A binder for this site on a bacterial nucleotidyltransferase domain-containing protein has to cover greasy and charged surface together. One target helix presents R42, R43, S46 and D47 just ahead of the hydrophobic L49, F50 and L53. Elsewhere lie an aromatic patch (F69, Y75, F77) and an acidic pair on a strand (D25, D27). All structures and binding effects described here are computed, and none has been measured.

Target sequence: MYGKKIRRVILYGSHVRGEATRDSDVDILVLVDESLNPVEVRRSLSDLLFDILLEEGKLISVITLPEHFFENHNYPFMLNVKKEGVRV

Starting design, a 91-residue minibinder: SNIYPLLELIEEAVEAGDPMVIPVLGPISAEGEDDPEFVRRVKKLLRKLYKMPKGRIILTNPKIVKKLRKKYSKKFMELVEEVAKELAKNQ

Predicted starting complex, target first:
């Protein structure tokens, strides 16, 4: 749907550190091209994420950001992603 | 670093009717929890999220709330509970 305008999909957090259990949440960062609206991209996933949470009890946390926003900021979660994130 | 540009993206997601920003809001709120204006804006977002059917489920379902407590700061969970109590009793 978005093609190569989805620039990177990055897994981070406990799954990357080998600390995950069956009950651990999944932390995903989606970096998008500057031409995409990150709010709209995230909204396209919302119903699926909610259904997985309710039906399977699996919390999948997705953040969508413009790629340059991610590159130009160093919030704590972003530092973790830059240090140990795994591109999917 | 200035947390407000990130908060603004979350506010836009809430305006778009996306309740699945709730898992993301907690960690971000921890960075601004000592800023009264930031806290005020987060509480406003929580009220909007509570009024969404799926948002209410996320914020009140005991199994889901238990998962959020593991992920979120004590102060953020207190804000969630405060808003829920406010809307249940004083509305």
């Amino acid at each position: 749907m978005y093609g190569k305008k989805i620039r990177r999909v990055i897994l981070y957090g406990s799954h990357v550190r080998g600390e995950a259990t069956r009950d651990s949440d999944v932390d995903i960062l989606v970096l998008v091209d500057e031409s995409l609206n990150p709010v709209e991209v995230r909204r396209s996933l919302s119903d699926l994420l909610f259904d997985i949470l309710l039906e399977e009890g699996k919390l999948i946390s997705v953040i969508t950001l413009p790629e340059h926003f991610f590159e130009n900021h160093n919030y704590p979660f972003m530092l973790n992603v830059k240090k140990e994130g795994v591109r999917v | 670093s200035n947390i407000y540009p990130l908060l603004e993206l979350i506010e836009e997601a809430v305006e778009a009717g996306d309740p699945m920003v709730i898992p993301v809001l907690g960690p971000i709120s921890a960075e601004g929890e000592d800023d009264p204006e930031f806290v005020r804006r987060v509480k406003k977002l929580l009220r909007k999220l509570y009024k969404m059917p799926k948002g209410r489920i996320i914020l009140t379902n005991p199994k889901i709330v238990k998962k959020l407590r593991k992920k979120y700061s004590k102060k953020f969970m207190e804000l969630v509970e405060e808003v829920a109590k406010e809307l249940a009793k004083n509305q």

Each step makes replacements in the binder and is compared with the baseline, the best design up to that point.

Step 1 is A13S+E31M. In the binder's first helix, A13 grazes target V39, while E31 in the second helix lies against target P76. Computed binding goes up, and both replacements enter the baseline. M31 spreads across target Y75, P76 and F77, whereas S13 makes only glancing contacts, and binder E12 settles against V39. Methionine plausibly suits this ring-rich patch better than a carboxylate, although the two replacements are not tested apart.

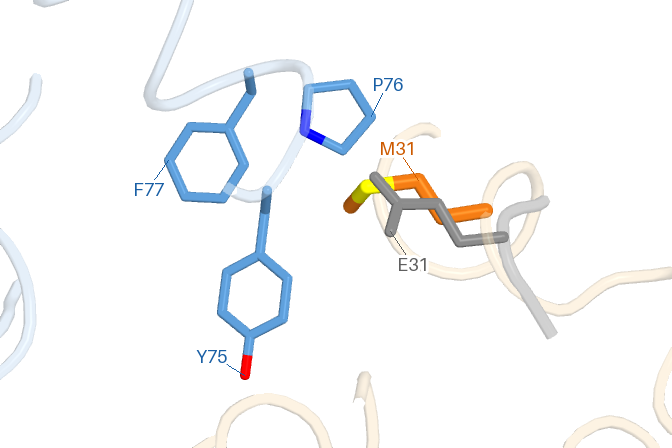
E31M beside target Y75, P76 and F77, with the old side chain in gray, the new one in orange and target residues in blue. Each close-up shows one of several predicted models, with close polar atoms joined by dashes; the description keeps to bonds found in a majority of the models.

In step 2, L6I+D18E, the first-helix L6 starts out among target F69, Y75 and F77. The loop residue D18 forms a salt bridge with target R42, hydrogen-bonds to S46 and contacts R43. Predicted binding is greatly reduced, so the baseline stands. I6 trades the aromatic rings for target M78, and E18 keeps only S46. Both replacements are conservative, but branching and length may matter where a side chain fits closely.

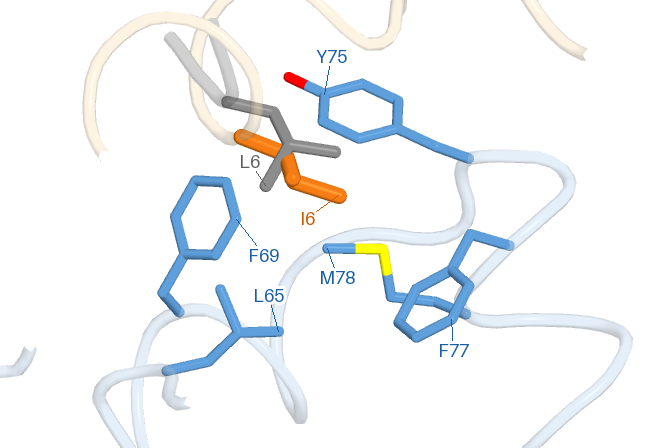
L6I with target F69, Y75, F77 and M78.

Step 3 tries E12D+M20F. Binder E12 rests on target V39; M20, in the loop, covers target S46, L49, F50 and L53 and hydrogen-bonds to R42 through its backbone. The variant is expected to be a weaker binder and is set aside. D12 nearly loses V39, while F20 keeps the same partners as methionine. A rigid ring may fit less comfortably, though the contacts do not show this.

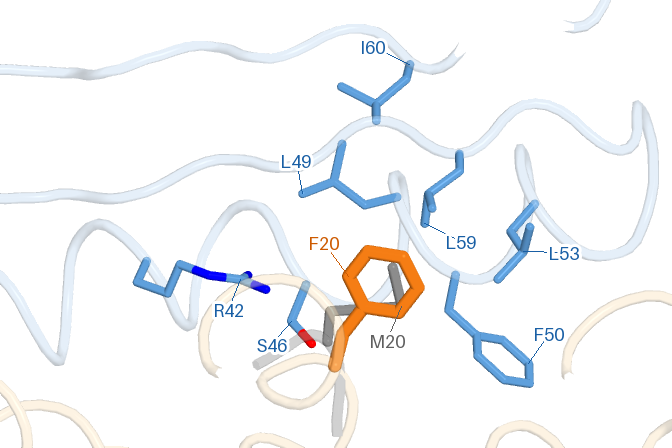
M20F with target R42, S46, L49, F50 and L53.

Step 4 combines I3V+V21T. Near the binder's N terminus, I3 leans on target Y75, and V21, opening the second helix, brushes target R42. Predicted binding is essentially unchanged, and neither replacement is kept. V3 still reaches Y75, and binder T21 and S13 both hydrogen-bond to R42. Those gains may be offset as E12 leaves target V39 and M20 leaves target L53.

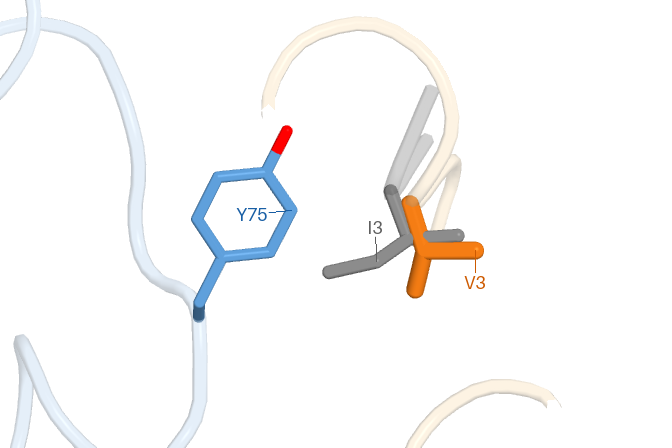
I3V next to target Y75.

L9M+K54E makes up step 5. First-helix L9 contacts target F69, and K54, in the fourth helix, pairs with target D47 while lying along F50. Computed binding holds about level, leaving the baseline as it is. M9 adds target L65, and E54 stays on F50 without the salt bridge. That ion pair seems dispensable, unless the new hydrophobic contact masks its loss.

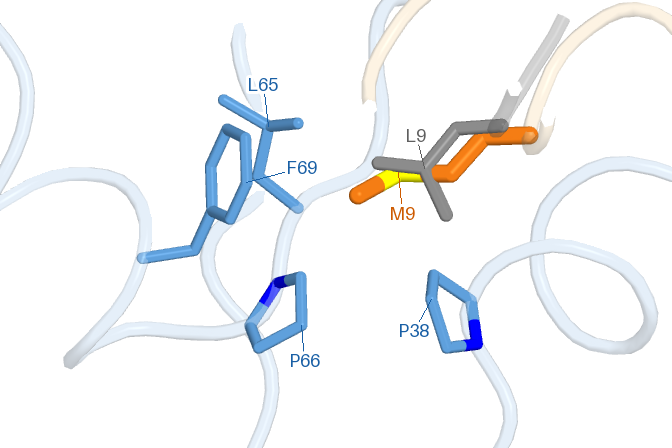
L9M with target P38, L65, P66 and F69.

Step 6, L9Y+V21T, revisits the binder's L9 on target F69 and V21 at the edge of target R42. No appreciable change in binding is predicted, and the pair is dropped. Y9 reaches target P38, L65, P66 and F69, and T21 again hydrogen-bonds to R42, while binder M20 slips off L53. A wider footprint at position 9 apparently need not bring a net gain.

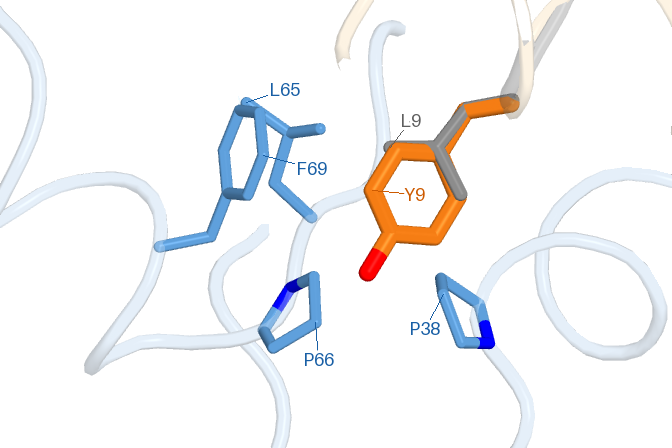
L9Y with target P38, L65, P66 and F69.

Step 7 is L9Y+M20E, replacing the leucine on target F69 and the methionine that spans target S46 to L53. Computed binding goes down, and the baseline is retained. Y9 now faces target P38 and V39. E20 keeps the backbone bond to R42 but misses L53. Since L9Y was tolerated in step 6, the likelier cause is the carboxylate placed against hydrophobic L49 and F50.

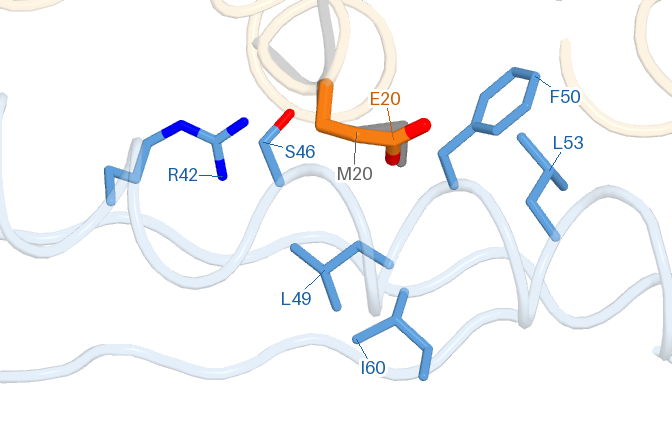
M20E with target R42, S46, L49, F50 and L53.

In step 8, I3D+V24K, the outgoing residues are I3, on target Y75, and the second-helix V24, on target I63. This design is expected to be a much weaker binder and goes no further. K24 gains a salt bridge to target D27 and a hydrogen bond to target Y12. D3, however, hardly meets Y75, and binder N2 and L6 also lose that ring. Putting charges at two hydrophobic contacts probably costs more than the new polar bonds return.

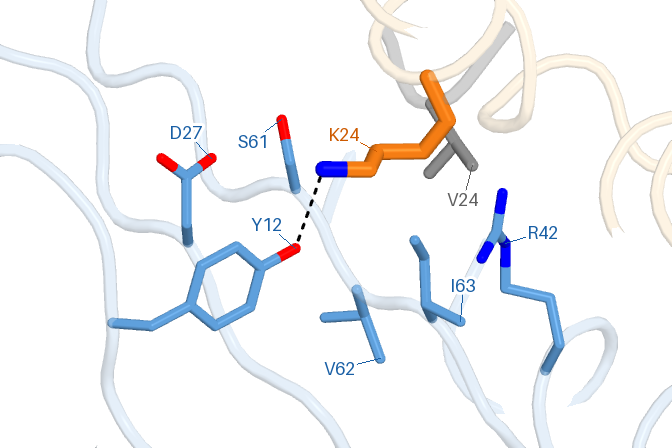
V24K with target Y12, D27, S61 and I63.

Step 9 makes V24P+P27L in the binder's second helix, where V24 touches target I63 and P27 has no lasting partner. Predicted binding is improved, and this design becomes the baseline. P24 keeps I63 and adds target R42, L27 reaches target F77, and binder P23 picks up target S61. Leucine probably extends the hydrophobic cover of the aromatic patch, and moving the proline may help seat the helix, but their shares cannot be separated.

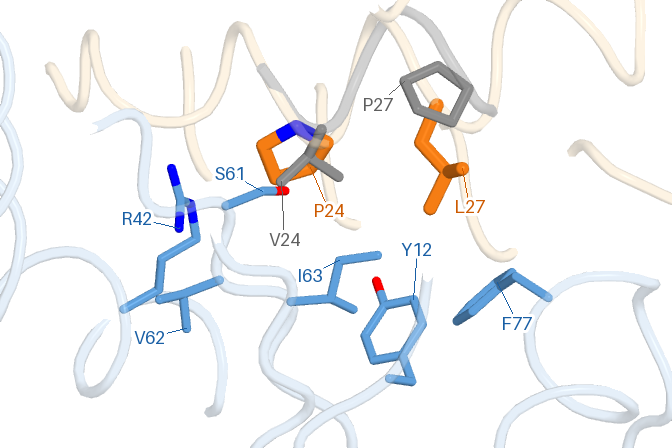
V24P+P27L with target R42, S61, I63 and F77.

Step 10 tests G17K+K54R. Loop residue G17 just skims target R43, and K54 contacts target D47 and F50. Computed binding stays much the same, so the replacements are not adopted. K17 hydrogen-bonds to R43 through its backbone, which needs no particular side chain, and binder P24 loses target R42. R54 reproduces the lysine's contacts, as suits another long cation.

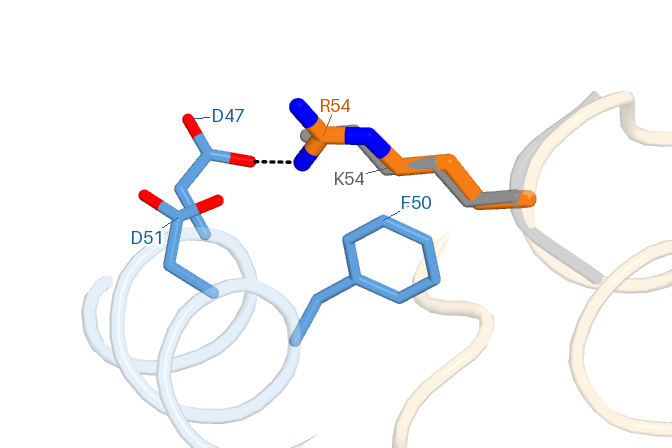
K54R beside target D47 and F50.

With I3L+M20T, step 11 alters the binder's contact with target Y75 and its loop contact with target S46, L49, F50 and L53. Predicted binding is effectively unchanged, as is the baseline. L3 holds Y75. T20 falls short of L53 but adds a hydrogen bond to R42, and binder I58 takes over L53. These compensations may explain why a small, uncharged residue is tolerated here.

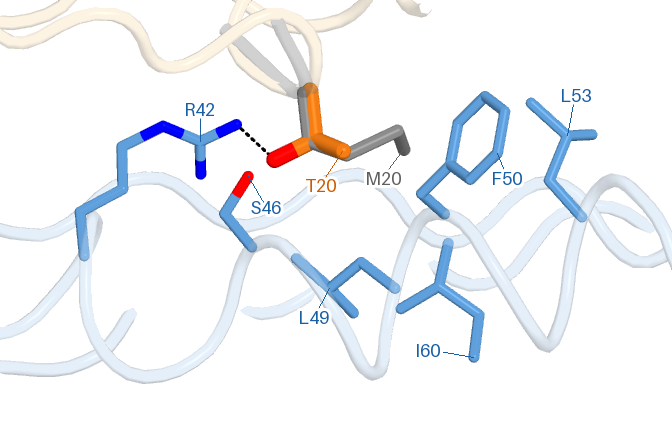
M20T with target R42, S46, L49, F50 and L53.

Step 12 introduces D18Y+P24L. Binder D18 engages target R42, R43 and S46, and P24 sits against target R42 and I63. Computed binding goes down sharply, and the variant is discarded. Y18 lies on V39 and R43 with neither the salt bridge nor the S46 bond, and L24 keeps only I63. The backbone bonds from binder A16 to R43 and M20 to R42 also vanish, suggesting that the whole loop is unseated.

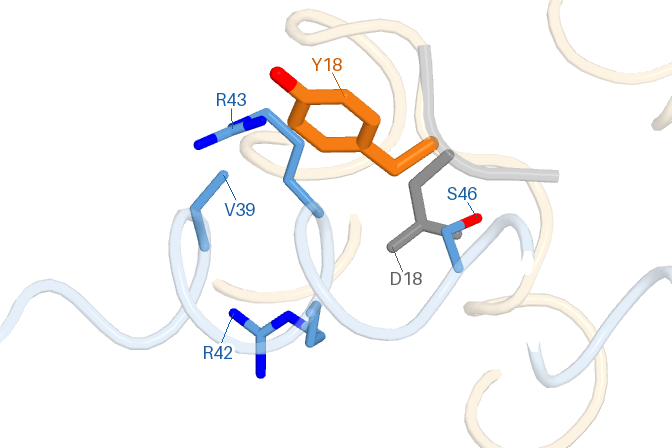
D18Y with target V39, R42, R43 and S46.

Step 13 is E12D+A16L, both in the first helix. E12 touches target V39, and the backbone of A16 hydrogen-bonds to target R43. The design is expected to bind about as well as the baseline and does not replace it. D12 stays on V39, and L16 keeps the backbone bond while adding side-chain contact with target V39, E40 and R43. The tolerance of E12D here points toward M20F as the liability in step 3.

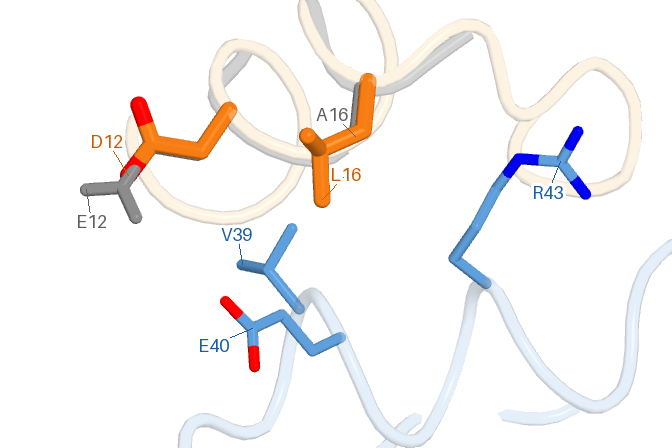
E12D+A16L with target V39, E40 and R43.

In step 14, P5F+S13I, binder P5 begins against target F69, with S13 on the fringe of target V39 and R42. Predicted binding is reduced, and neither replacement carries forward. F5 contacts target L65, F69 and Y75, and I13 meets V39. Meanwhile binder L6 loses F69 and Y75, and N2 loses its backbone bond to Y75. The added bulk may displace existing contacts around the first helix.

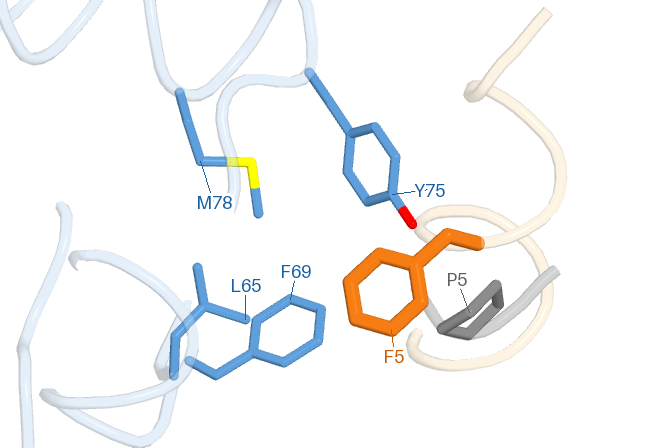
P5F with target L65, F69, Y75 and M78.

Step 15 trims two side chains with N2G+L9A. Binder N2 makes a backbone hydrogen bond to target Y75, and L9 in the current baseline only skirts target P38, V39 and L65. Computed binding scarcely moves, and the baseline remains. G2 and A9 have only faint contacts, binder L6 shifts from F69 and Y75 toward L65, and binder L27 leaves F77. This region evidently tolerates some rearrangement, so similar losses cannot by themselves explain step 14.

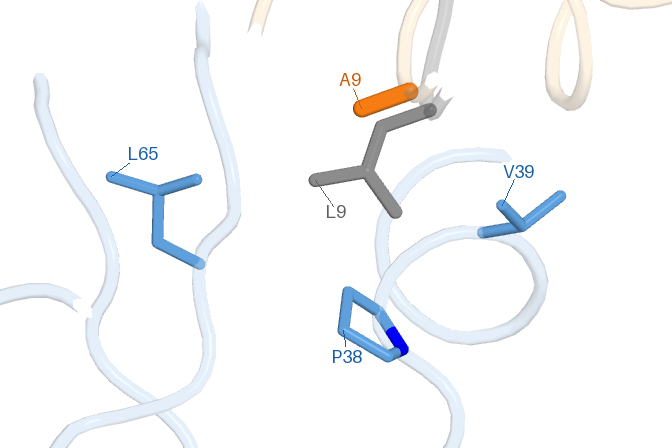
L9A with target P38, V39 and L65.

Step 16 applies E12M+K54H to the glutamate on target V39 and the lysine on target D47 and F50. Predicted binding is about unchanged, and the pair is left out. M12 keeps V39, and H54 keeps F50 without the salt bridge. Together with steps 5 and 10, this suggests that position 54 has little need for a positive charge.

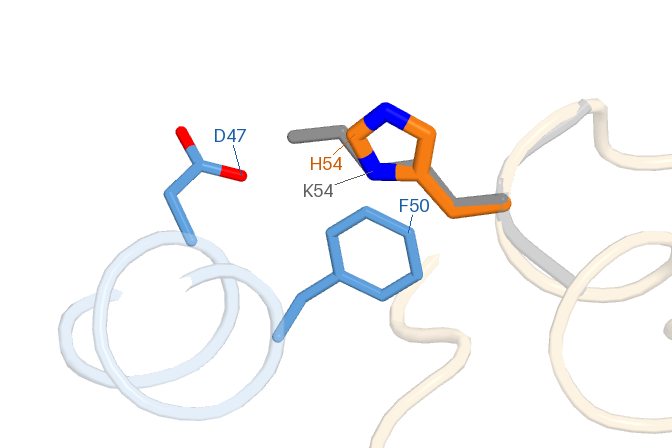
K54H beside target D47 and F50.

D18W+K71N follows as step 17. Binder D18 bonds to target R42 and S46, and K71, in the fifth helix, forms salt bridges with target D25 and D27. A much weaker binder is predicted, so the baseline holds. W18 rests on R43 and S46 without those polar bonds. N71 exchanges its ion pairs for hydrogen bonds to the backbone of target D23 and D25. Either loss could matter, but every large drop involving position 18 coincides with a broken R42 salt bridge.

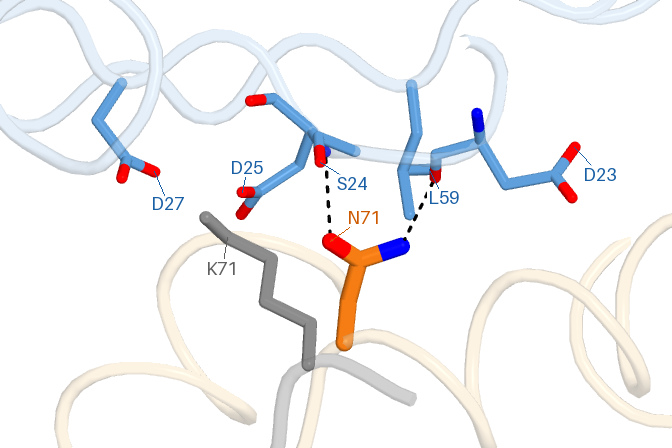
K71N with target D23, S24, D25 and D27.

Step 18, L68Y+K71R, stays within the fifth helix, where L68 is barely within reach of target L59 and K71 pairs with target D25 and D27. Computed binding goes down, and both replacements are rejected. Y68 makes firmer contact with L59, while R71 keeps a salt bridge only to D27. Lysine may fit the acidic pair better, though the bulk of tyrosine could also be responsible.

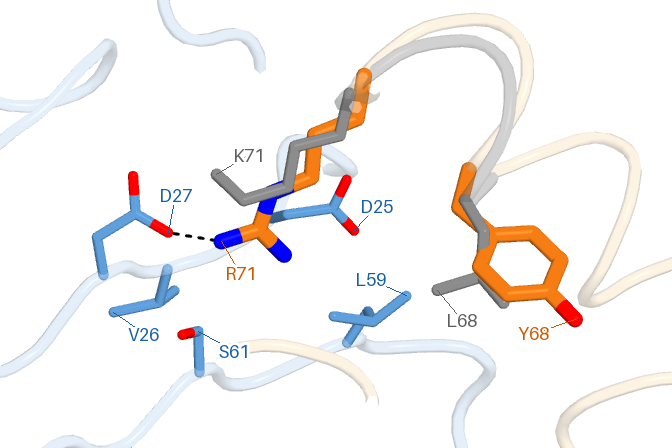
L68Y+K71R with target D25, D27, L59 and S61.

Step 19 is A16E+V21E. Binder A16 offers its backbone to target R43, and V21 lies against target R42. Predicted binding is reduced, and the baseline is kept. E16 and E21 form salt bridges with R43 and R42 respectively, but the backbone bond at position 16 is gone and the binder's N-terminal contacts shift. Extra carboxylates near binder D18 may repel it or cost more to desolvate than they return.

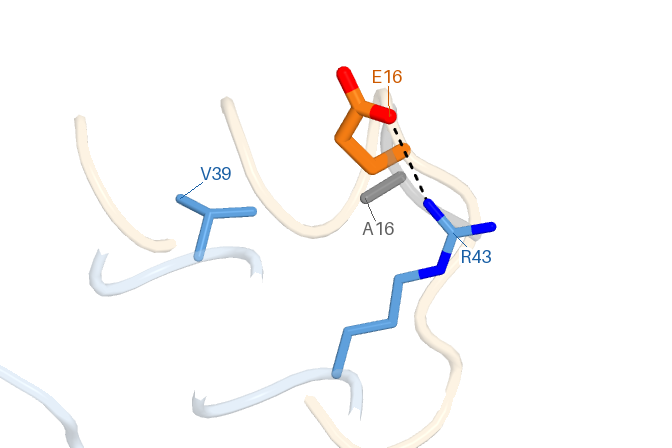
A16E with target V39 and R43.

The best design overall comes from step 9 and carries A13S+V24P+P27L+E31M. It is expected to be a stronger binder than the starting design, and its interface is modelled with confidence.

Final sequence: SNIYPLLELIEESVEAGDPMVIPPLGLISAMGEDDPEFVRRVKKLLRKLYKMPKGRIILTNPKIVKKLRKKYSKKFMELVEEVAKELAKNQ

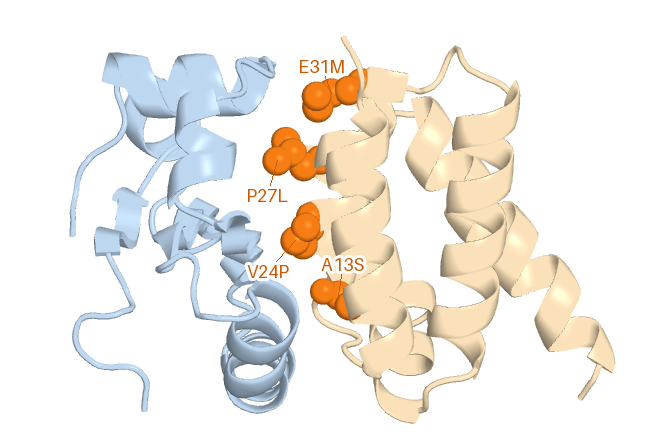
The final complex, with the target in pale blue, the binder in pale orange and the side chains that differ from the start as orange spheres.

For this target, the predictions favor a precise polar anchor flanked by hydrophobic cover, with the caveat that all replacements come in pairs. The clearest preference is for aspartate at binder position 18, bonded to target R42 and S46: designs with glutamate, tyrosine or tryptophan there all show large losses in computed binding. Position 20, over target L49 and F50, suits methionine or threonine, while designs with phenylalanine or glutamate fare worse. In the second helix, proline at 24 on target I63, leucine at 27 on F77 and methionine at 31 on P76 and F77 accompany the predicted gains.

The predictions also favor keeping an aliphatic residue at binder position 3 and leucine at 6 by the target's aromatic patch, and lysine at 71 against target D25 and D27. Binder I57, I58 and I64 cover target F50 and L53 but are never varied. Positions 9, 12 and 54 appear permissive. The changes to avoid are charges at the hydrophobic contacts made by binder positions 3, 20 and 24, further acids around D18, and bulk that gains contacts by displacing those of its neighbors.